# Nanobody substitutions against a Crp/Fnr family regulator

The target is a Crp/Fnr family transcriptional regulator from Clostridium perfringens, and the sequence used may be a single domain of it. The site consists mostly of loops: the N-terminal segment with the helical residues that follow it, and two stretches from further along the chain.

Target sequence: MKELYNLKQVLSHLEIYPNDKFERVNDEDFIIFRGHFGEIMYKIKGSKFARQLPYFNYTQDLFTKCE

Starting nanobody (VHH): QVQLVESGGGSVQAGGSLRLSCAASGNTFSIFVYGWFRQAPGKEREGVAALFTGLRAMYYADSVKGRFTVSLDNAKNTVYLQMNSLKPEDTALYYCAALVSYDDDVPIREDSFSYWGQGTQVTVSA

The predicted pose of the binder on its target:
């Protein structure tokens, strides 16, 4: 089983390993990563656009680390 | 203290279906996550599905997505694994497991599960 992260754990991990990426459980096209200026971003696979992550919308979600 | 008992294993031809059951007893209100794991001979044990009792999230391994479904009957304290479109590669001993001591500072992994059933054998023939 892949390790399952909540959003708090994703944010803490990205402070230490800023180049890692996470995909949302049950929505593997949804990717979270740390942006160039340290902001937490998301994008949909295949899209060129990334946006800042609206944290309050994803407090009930789980994530797996991308390889 | 939690006890888990699996049932519903058996032999089936490829393409067939089986439904596994895991009856939980004891301090079942403490269960945060139910997990289904499997181990084939000569392979490491792998997690195939998980159900979070407080969340509307289910985890599935990539190898079983779209074929397996986990569900919970709260009235019976029984978790199910519906396995459809079975393949010979699904042949394994299947375990039910329970996570009761959740630490939200540590990601959930296989060693986070404190209680395990005895396992039920699933055999899928070509």

Numbering is sequential along each chain and follows no antibody scheme. At the start, the binder's CDR3 lies along target residues E3 to Q9, while CDR2 meets M1, L4, N26 and L62. All structures and outcomes here are computed, so a change in binding is a prediction and not a measurement. Each design is built on the current lead, the best so far, and compared with it.

## CDR2 and the middle of CDR3

The binder substitutions M58Y and P107Y together score far below the starting design. Beforehand, M58 in CDR2 makes a backbone hydrogen bond to target N26, and P107 in CDR3 rests against target Y5 and Q9. The variant cannot be placed reliably on the target, so its contacts are unknown and neither tyrosine can be singled out.

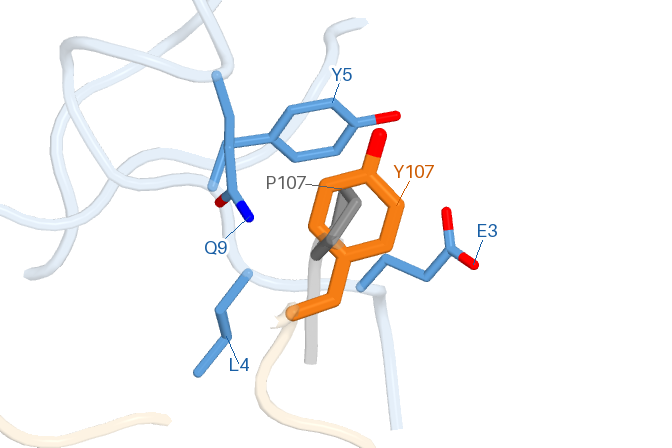
P107Y beside target E3, L4, Y5 and Q9, with the old side chain gray, the new one orange and target residues blue. The close-ups each come from a single predicted structure, whose polar contacts are dashed; the text goes by what most predictions agree on, which may be fewer bonds.

A57I with S101N is predicted to improve binding. Binder A57 touches only target L62, whereas isoleucine also reaches D61. Position 101 has no persistent contact in either form, and binder F37 loses touch with target M1. The larger hydrophobic side chain at 57 is a plausible source of the gain, though it is not tested alone. Both substitutions enter the current lead.

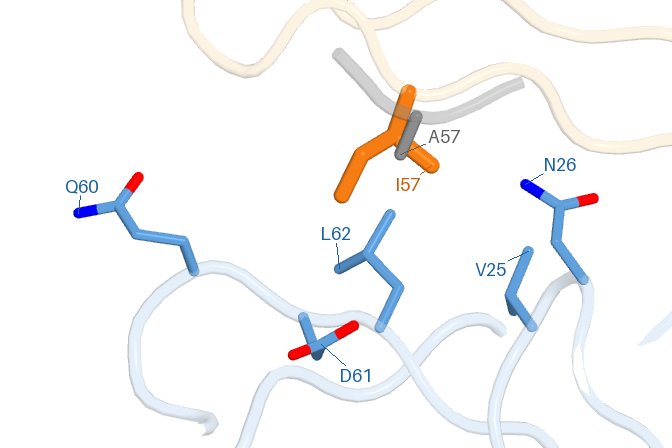
A57I among target V25, N26, Q60, D61 and L62.

M58T is predicted to be neutral. The hydrogen bond to target N26 uses the binder's backbone, which probably explains why threonine keeps it. A salt bridge from binder D62 to target K2 disappears at no evident cost. The current lead retains methionine.

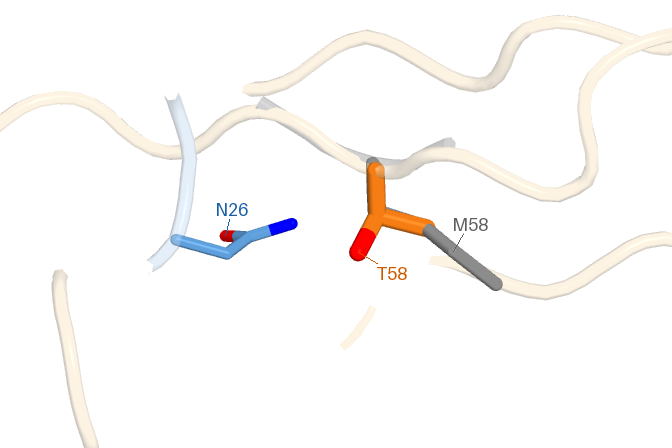
M58T next to target N26.

The design carrying V106H and P107N scores far below the current lead. In the lead, the backbone of binder V106 hydrogen-bonds to target Q9, and P107 lies against target Y5. No dependable arrangement emerges for the variant. Losing proline's backbone constraint may loosen CDR3, but the histidine could also contribute.

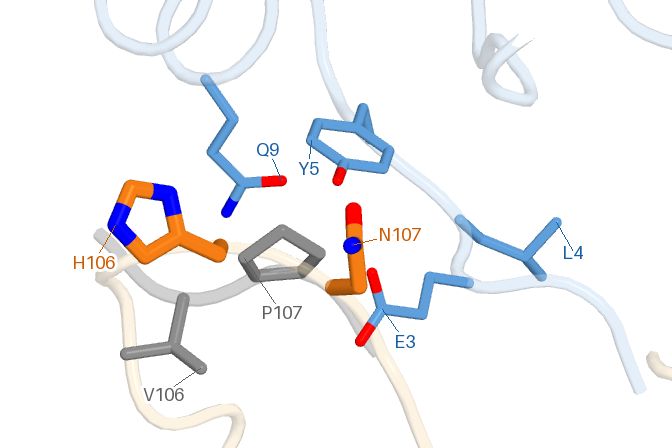
P107N and V106H, overlaid on the earlier design's pose, with target E3, L4, Y5 and Q9.

F52I, in CDR2, is predicted to improve binding greatly. Phenylalanine contacts target L4 and L62, while isoleucine keeps only L62. Nearby, however, binder I57 gains target V25 and binder Y59 gains target K2. The smaller, still hydrophobic side chain may let the rest of the loop settle closer to the target. This design becomes the current lead.

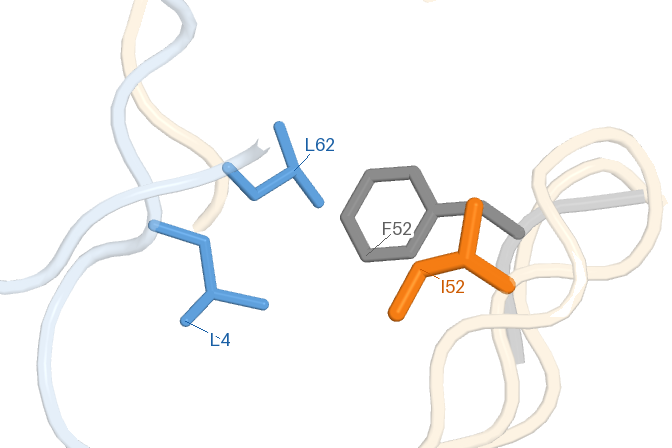
F52I with target L4 and L62.

Combining Y59F with D105S is predicted to impair binding. Without its hydroxyl, binder residue 59 no longer hydrogen-bonds to the backbone of target K2, and the ring trades M1 for V25 and T64 while staying against K2 and L4. Serine at 105 gives up a salt bridge to target K8 and only grazes Q9, which binder P107 no longer contacts. Either lost polar interaction could matter, and neither substitution is kept.

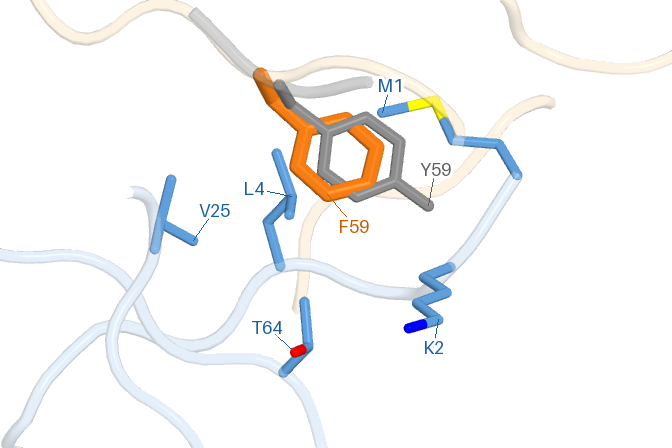
Y59F surrounded by target M1, K2, L4, V25 and T64.

I57S plus P107A is predicted to be strongly deleterious. Binder I57 covers target V25, D61 and L62, but serine merely brushes N26. Alanine at 107 holds target Y5 and lets go of Q9. Both side chains shrink, and the lost packing apparently outweighs new contacts from binder F37 to target M1 and binder Y59 to target T64.

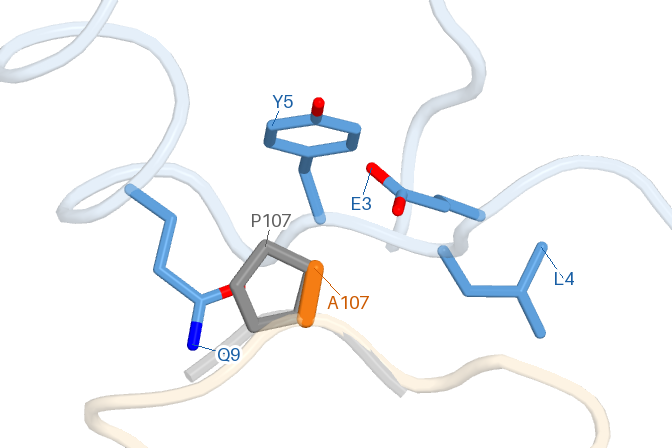
P107A near target E3, L4, Y5 and Q9.

## CDR positions outside the contact surface

S114G scores about level with the current lead. Neither serine nor glycine at this CDR3 position engages the target steadily, which fits the lack of effect. Serine stays.

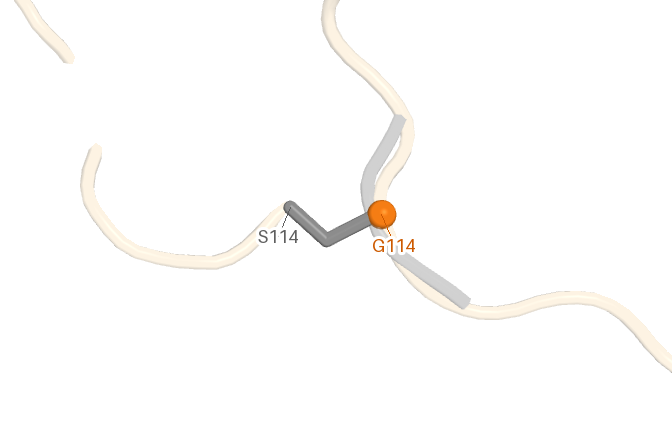
S114G, with no target residue near enough to draw.

With V33A in CDR1 and G54E in CDR2, the design scores above the current lead. Neither position has a lasting target contact before or after, although binder F37 regains target M1. An indirect effect on loop shape is possible, but the contacts do not settle the cause or show which substitution matters. Both are carried forward.

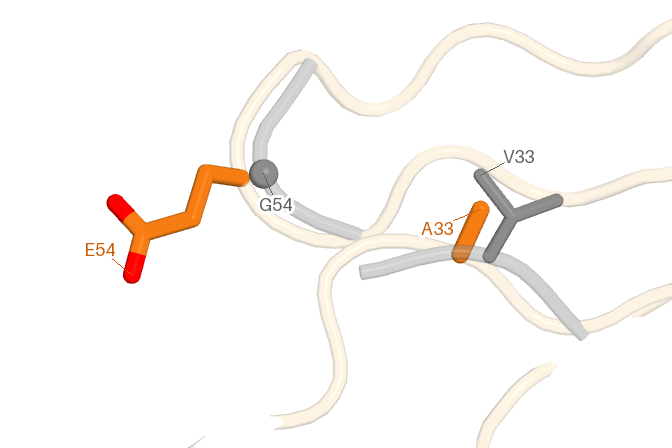
V33A and G54E, with no target residue close enough to show.

## CDR3 along the target's N-terminal segment

I108M is predicted to be deleterious. Both binder residues pair backbone to backbone with target L4 and pack against it, and methionine also reaches M1. Elsewhere, binder P107 gains target E3 and binder L55 loses target Q60. The extra reach brings no benefit, perhaps because flexible methionine fits less snugly than isoleucine, which is retained.

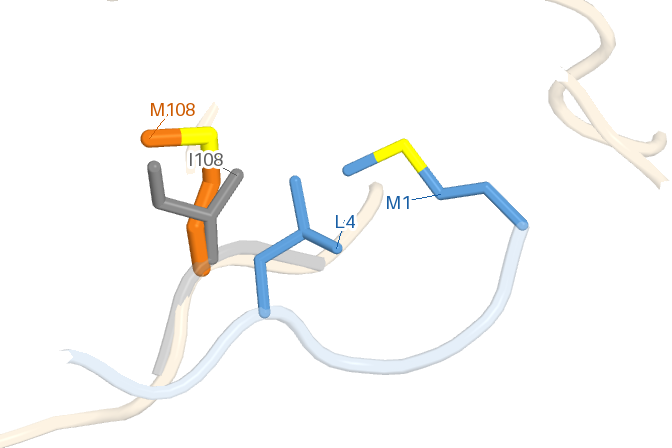
I108M beside target M1 and L4.

M58T together with D105N leaves predicted binding essentially unchanged. Threonine again preserves the backbone bond to target N26, and binder L55 picks up target L62. Asparagine at 105 replaces the salt bridge to target K8 with a hydrogen bond, suggesting that a neutral polar partner can suffice here. The current lead stands.

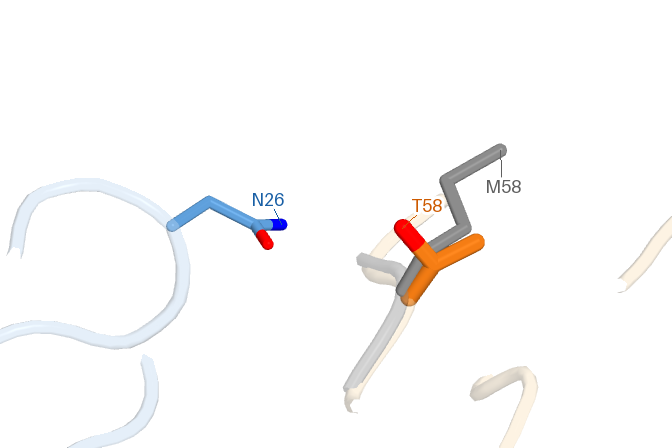
M58T and target N26.

On its own, P107F scores far below the current lead. Phenylalanine contacts target Y5 and Q9 just as proline does, and binder I108 even adds target L62, so lost contacts do not explain the drop. A reasonable inference is that proline's compact ring holds CDR3 in a shape suited to this segment, consistent with the earlier designs that replace it.

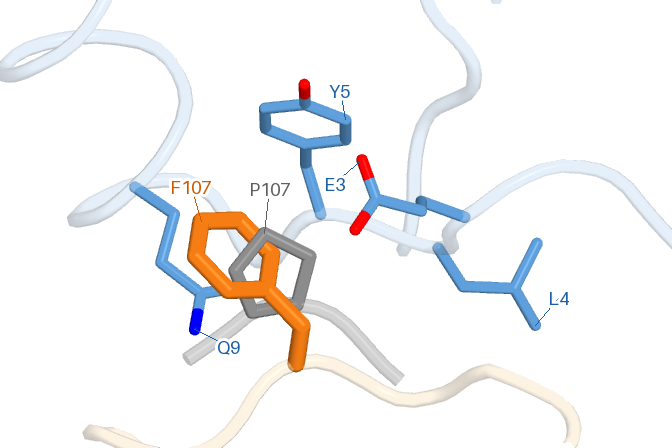
P107F alongside target E3, L4, Y5 and Q9.

Y102F and D105G are jointly predicted to impair binding severely. Removing the hydroxyl at 102 removes its hydrogen bond to target N6, and glycine at 105 exchanges the K8 salt bridge for a glancing contact with Q9. Binder D104 also loses its bonds to N6 and K8. The polar network appears to unravel as a whole, though each substitution's share is unresolved.

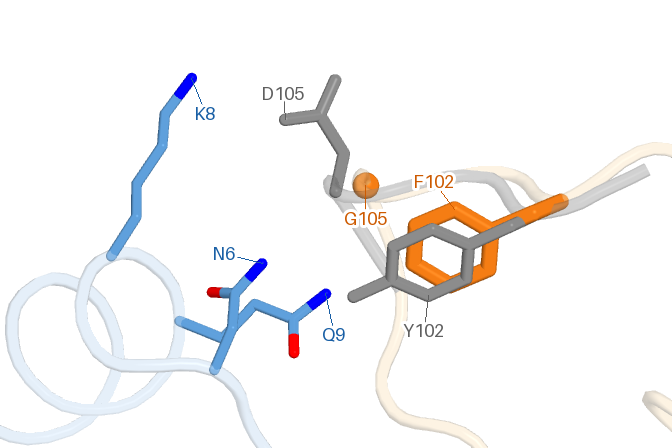
D105G and Y102F with target N6, K8 and Q9.

A design with D105T and I108T scores below the current lead. Binder T105 only skims target K8 and Q9, with no salt bridge. Binder T108 keeps the backbone bond to target L4 but loses the packing, as might be expected of a smaller, more polar residue. Binder P107 also shifts from target Q9 to E3. Either substitution could account for the decline.

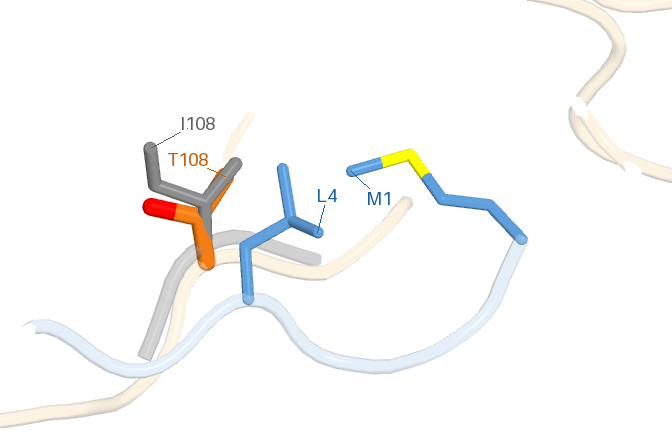
I108T near target M1 and L4.

## Around target M1 and the neighboring loops

The pair Y59T and P107D is predicted to be highly deleterious. In the current lead, binder Y59 spans target M1, K2, L4 and T64 and hydrogen-bonds to the K2 backbone, while P107 meets Y5 and Q9. The variant has no trustworthy modelled placement. Threonine is probably too short to stand in for tyrosine, but losing the proline could be enough by itself.

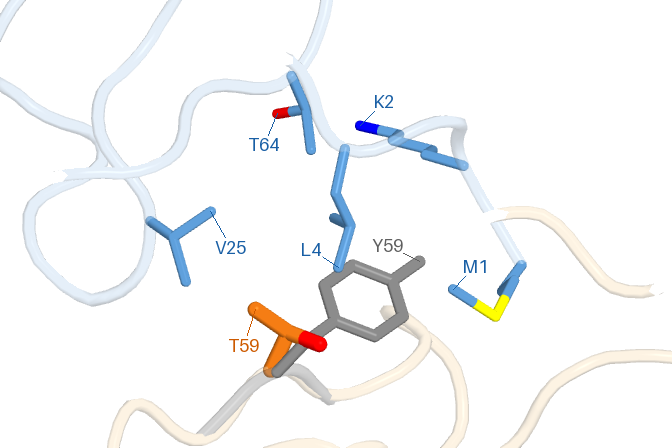
Y59T, superposed on the earlier design's pose, with target M1, K2, L4, V25 and T64.

I57V with Y59H is predicted to impair binding. Valine keeps target V25 and L62 but no longer reaches D61. Histidine keeps M1, L4 and T64 but loses both the packing and the hydrogen bond at K2. Target M1 leaves binder F37 and F113 for A50 and the backbone of G47, and the salt bridge from binder R109 to target E3 breaks. The new contacts seem not to repay these losses.

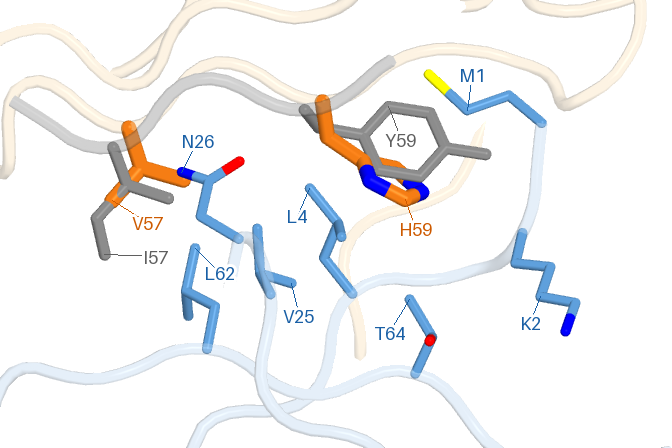
Y59H and I57V among target M1, K2, L4, V25, N26, L62 and T64.

Introducing L55G and F113L gives a design that scores far below the current lead. Binder L55 had rested against target Q60, and F113 against target M1. The variant's position on the target is uncertain. Glycine may make CDR2 too flexible, or leucine may cradle methionine less well than an aromatic ring does; this design cannot distinguish the two.

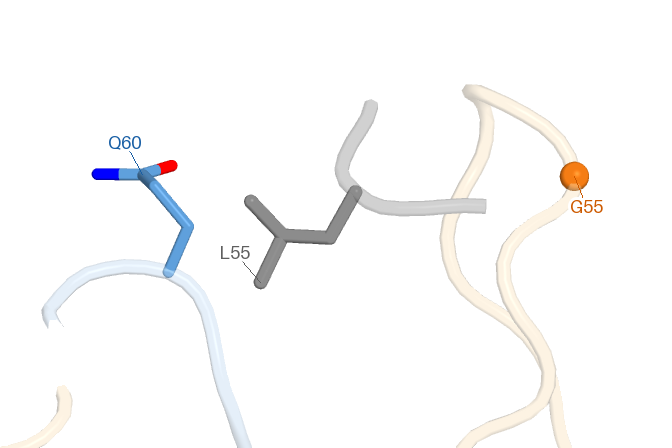
L55G, laid onto the earlier design's pose, beside target Q60.

P107N combined with F113D is predicted to impair binding greatly. The substitutions remove the proline lying against target Y5 and Q9 and put a charge where phenylalanine met the hydrophobic target M1. Both are plausible liabilities, but without a credible modelled complex the new contacts cannot be read.

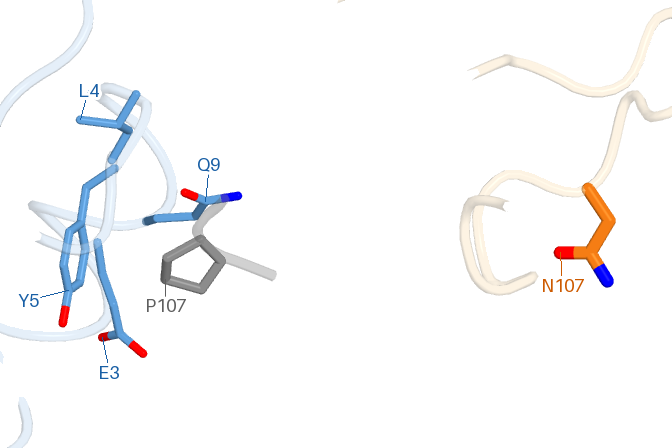
P107N, placed on the earlier design's pose, with target E3, L4, Y5 and Q9.

## The whole interface

The best design carries V33A, F52I, G54E, A57I and S101N. It scores far above the starting nanobody, and its interface is predicted with confidence.

Final sequence: QVQLVESGGGSVQAGGSLRLSCAASGNTFSIFAYGWFRQAPGKEREGVAALITELRIMYYADSVKGRFTVSLDNAKNTVYLQMNSLKPEDTALYYCAALVNYDDDVPIREDSFSYWGQGTQVTVSA

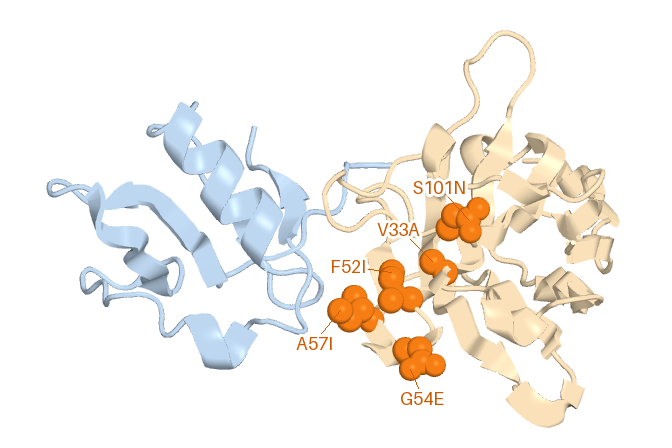
The whole final complex, with the target pale blue, the binder pale orange and side chains that differ from the start as orange spheres.

In CDR2, the predictions favor branched hydrophobic residues facing target L62. Isoleucine is clearly preferred to phenylalanine at binder position 52. Isoleucine also appears suited to 57, where it extends to target V25 and D61, and tyrosine to 59, where it offers both a ring for packing and a hydroxyl for the target K2 backbone. Those two preferences rest on paired substitutions, as does the benefit of A33 and E54.

In CDR3, they favor proline at 107 and isoleucine at 108, against target Y5 and L4 respectively. Target N6 and K8 call for polar partners, supplied by binder Y102, D104 and D105, with asparagine apparently tolerated at 105. Binder F37 and F113 give target M1 aromatic surroundings, while binder R109 and K65 pair with target E3 and E28. Threonine at 58 and glycine at 114 make little predicted difference.

Above all, the predictions argue against replacing binder P107. They also disfavor methionine at 108 and, less certainly, shrinking the packing residues at 55, 57, 59 and 113 or removing the polar groups that meet target N6 and K8.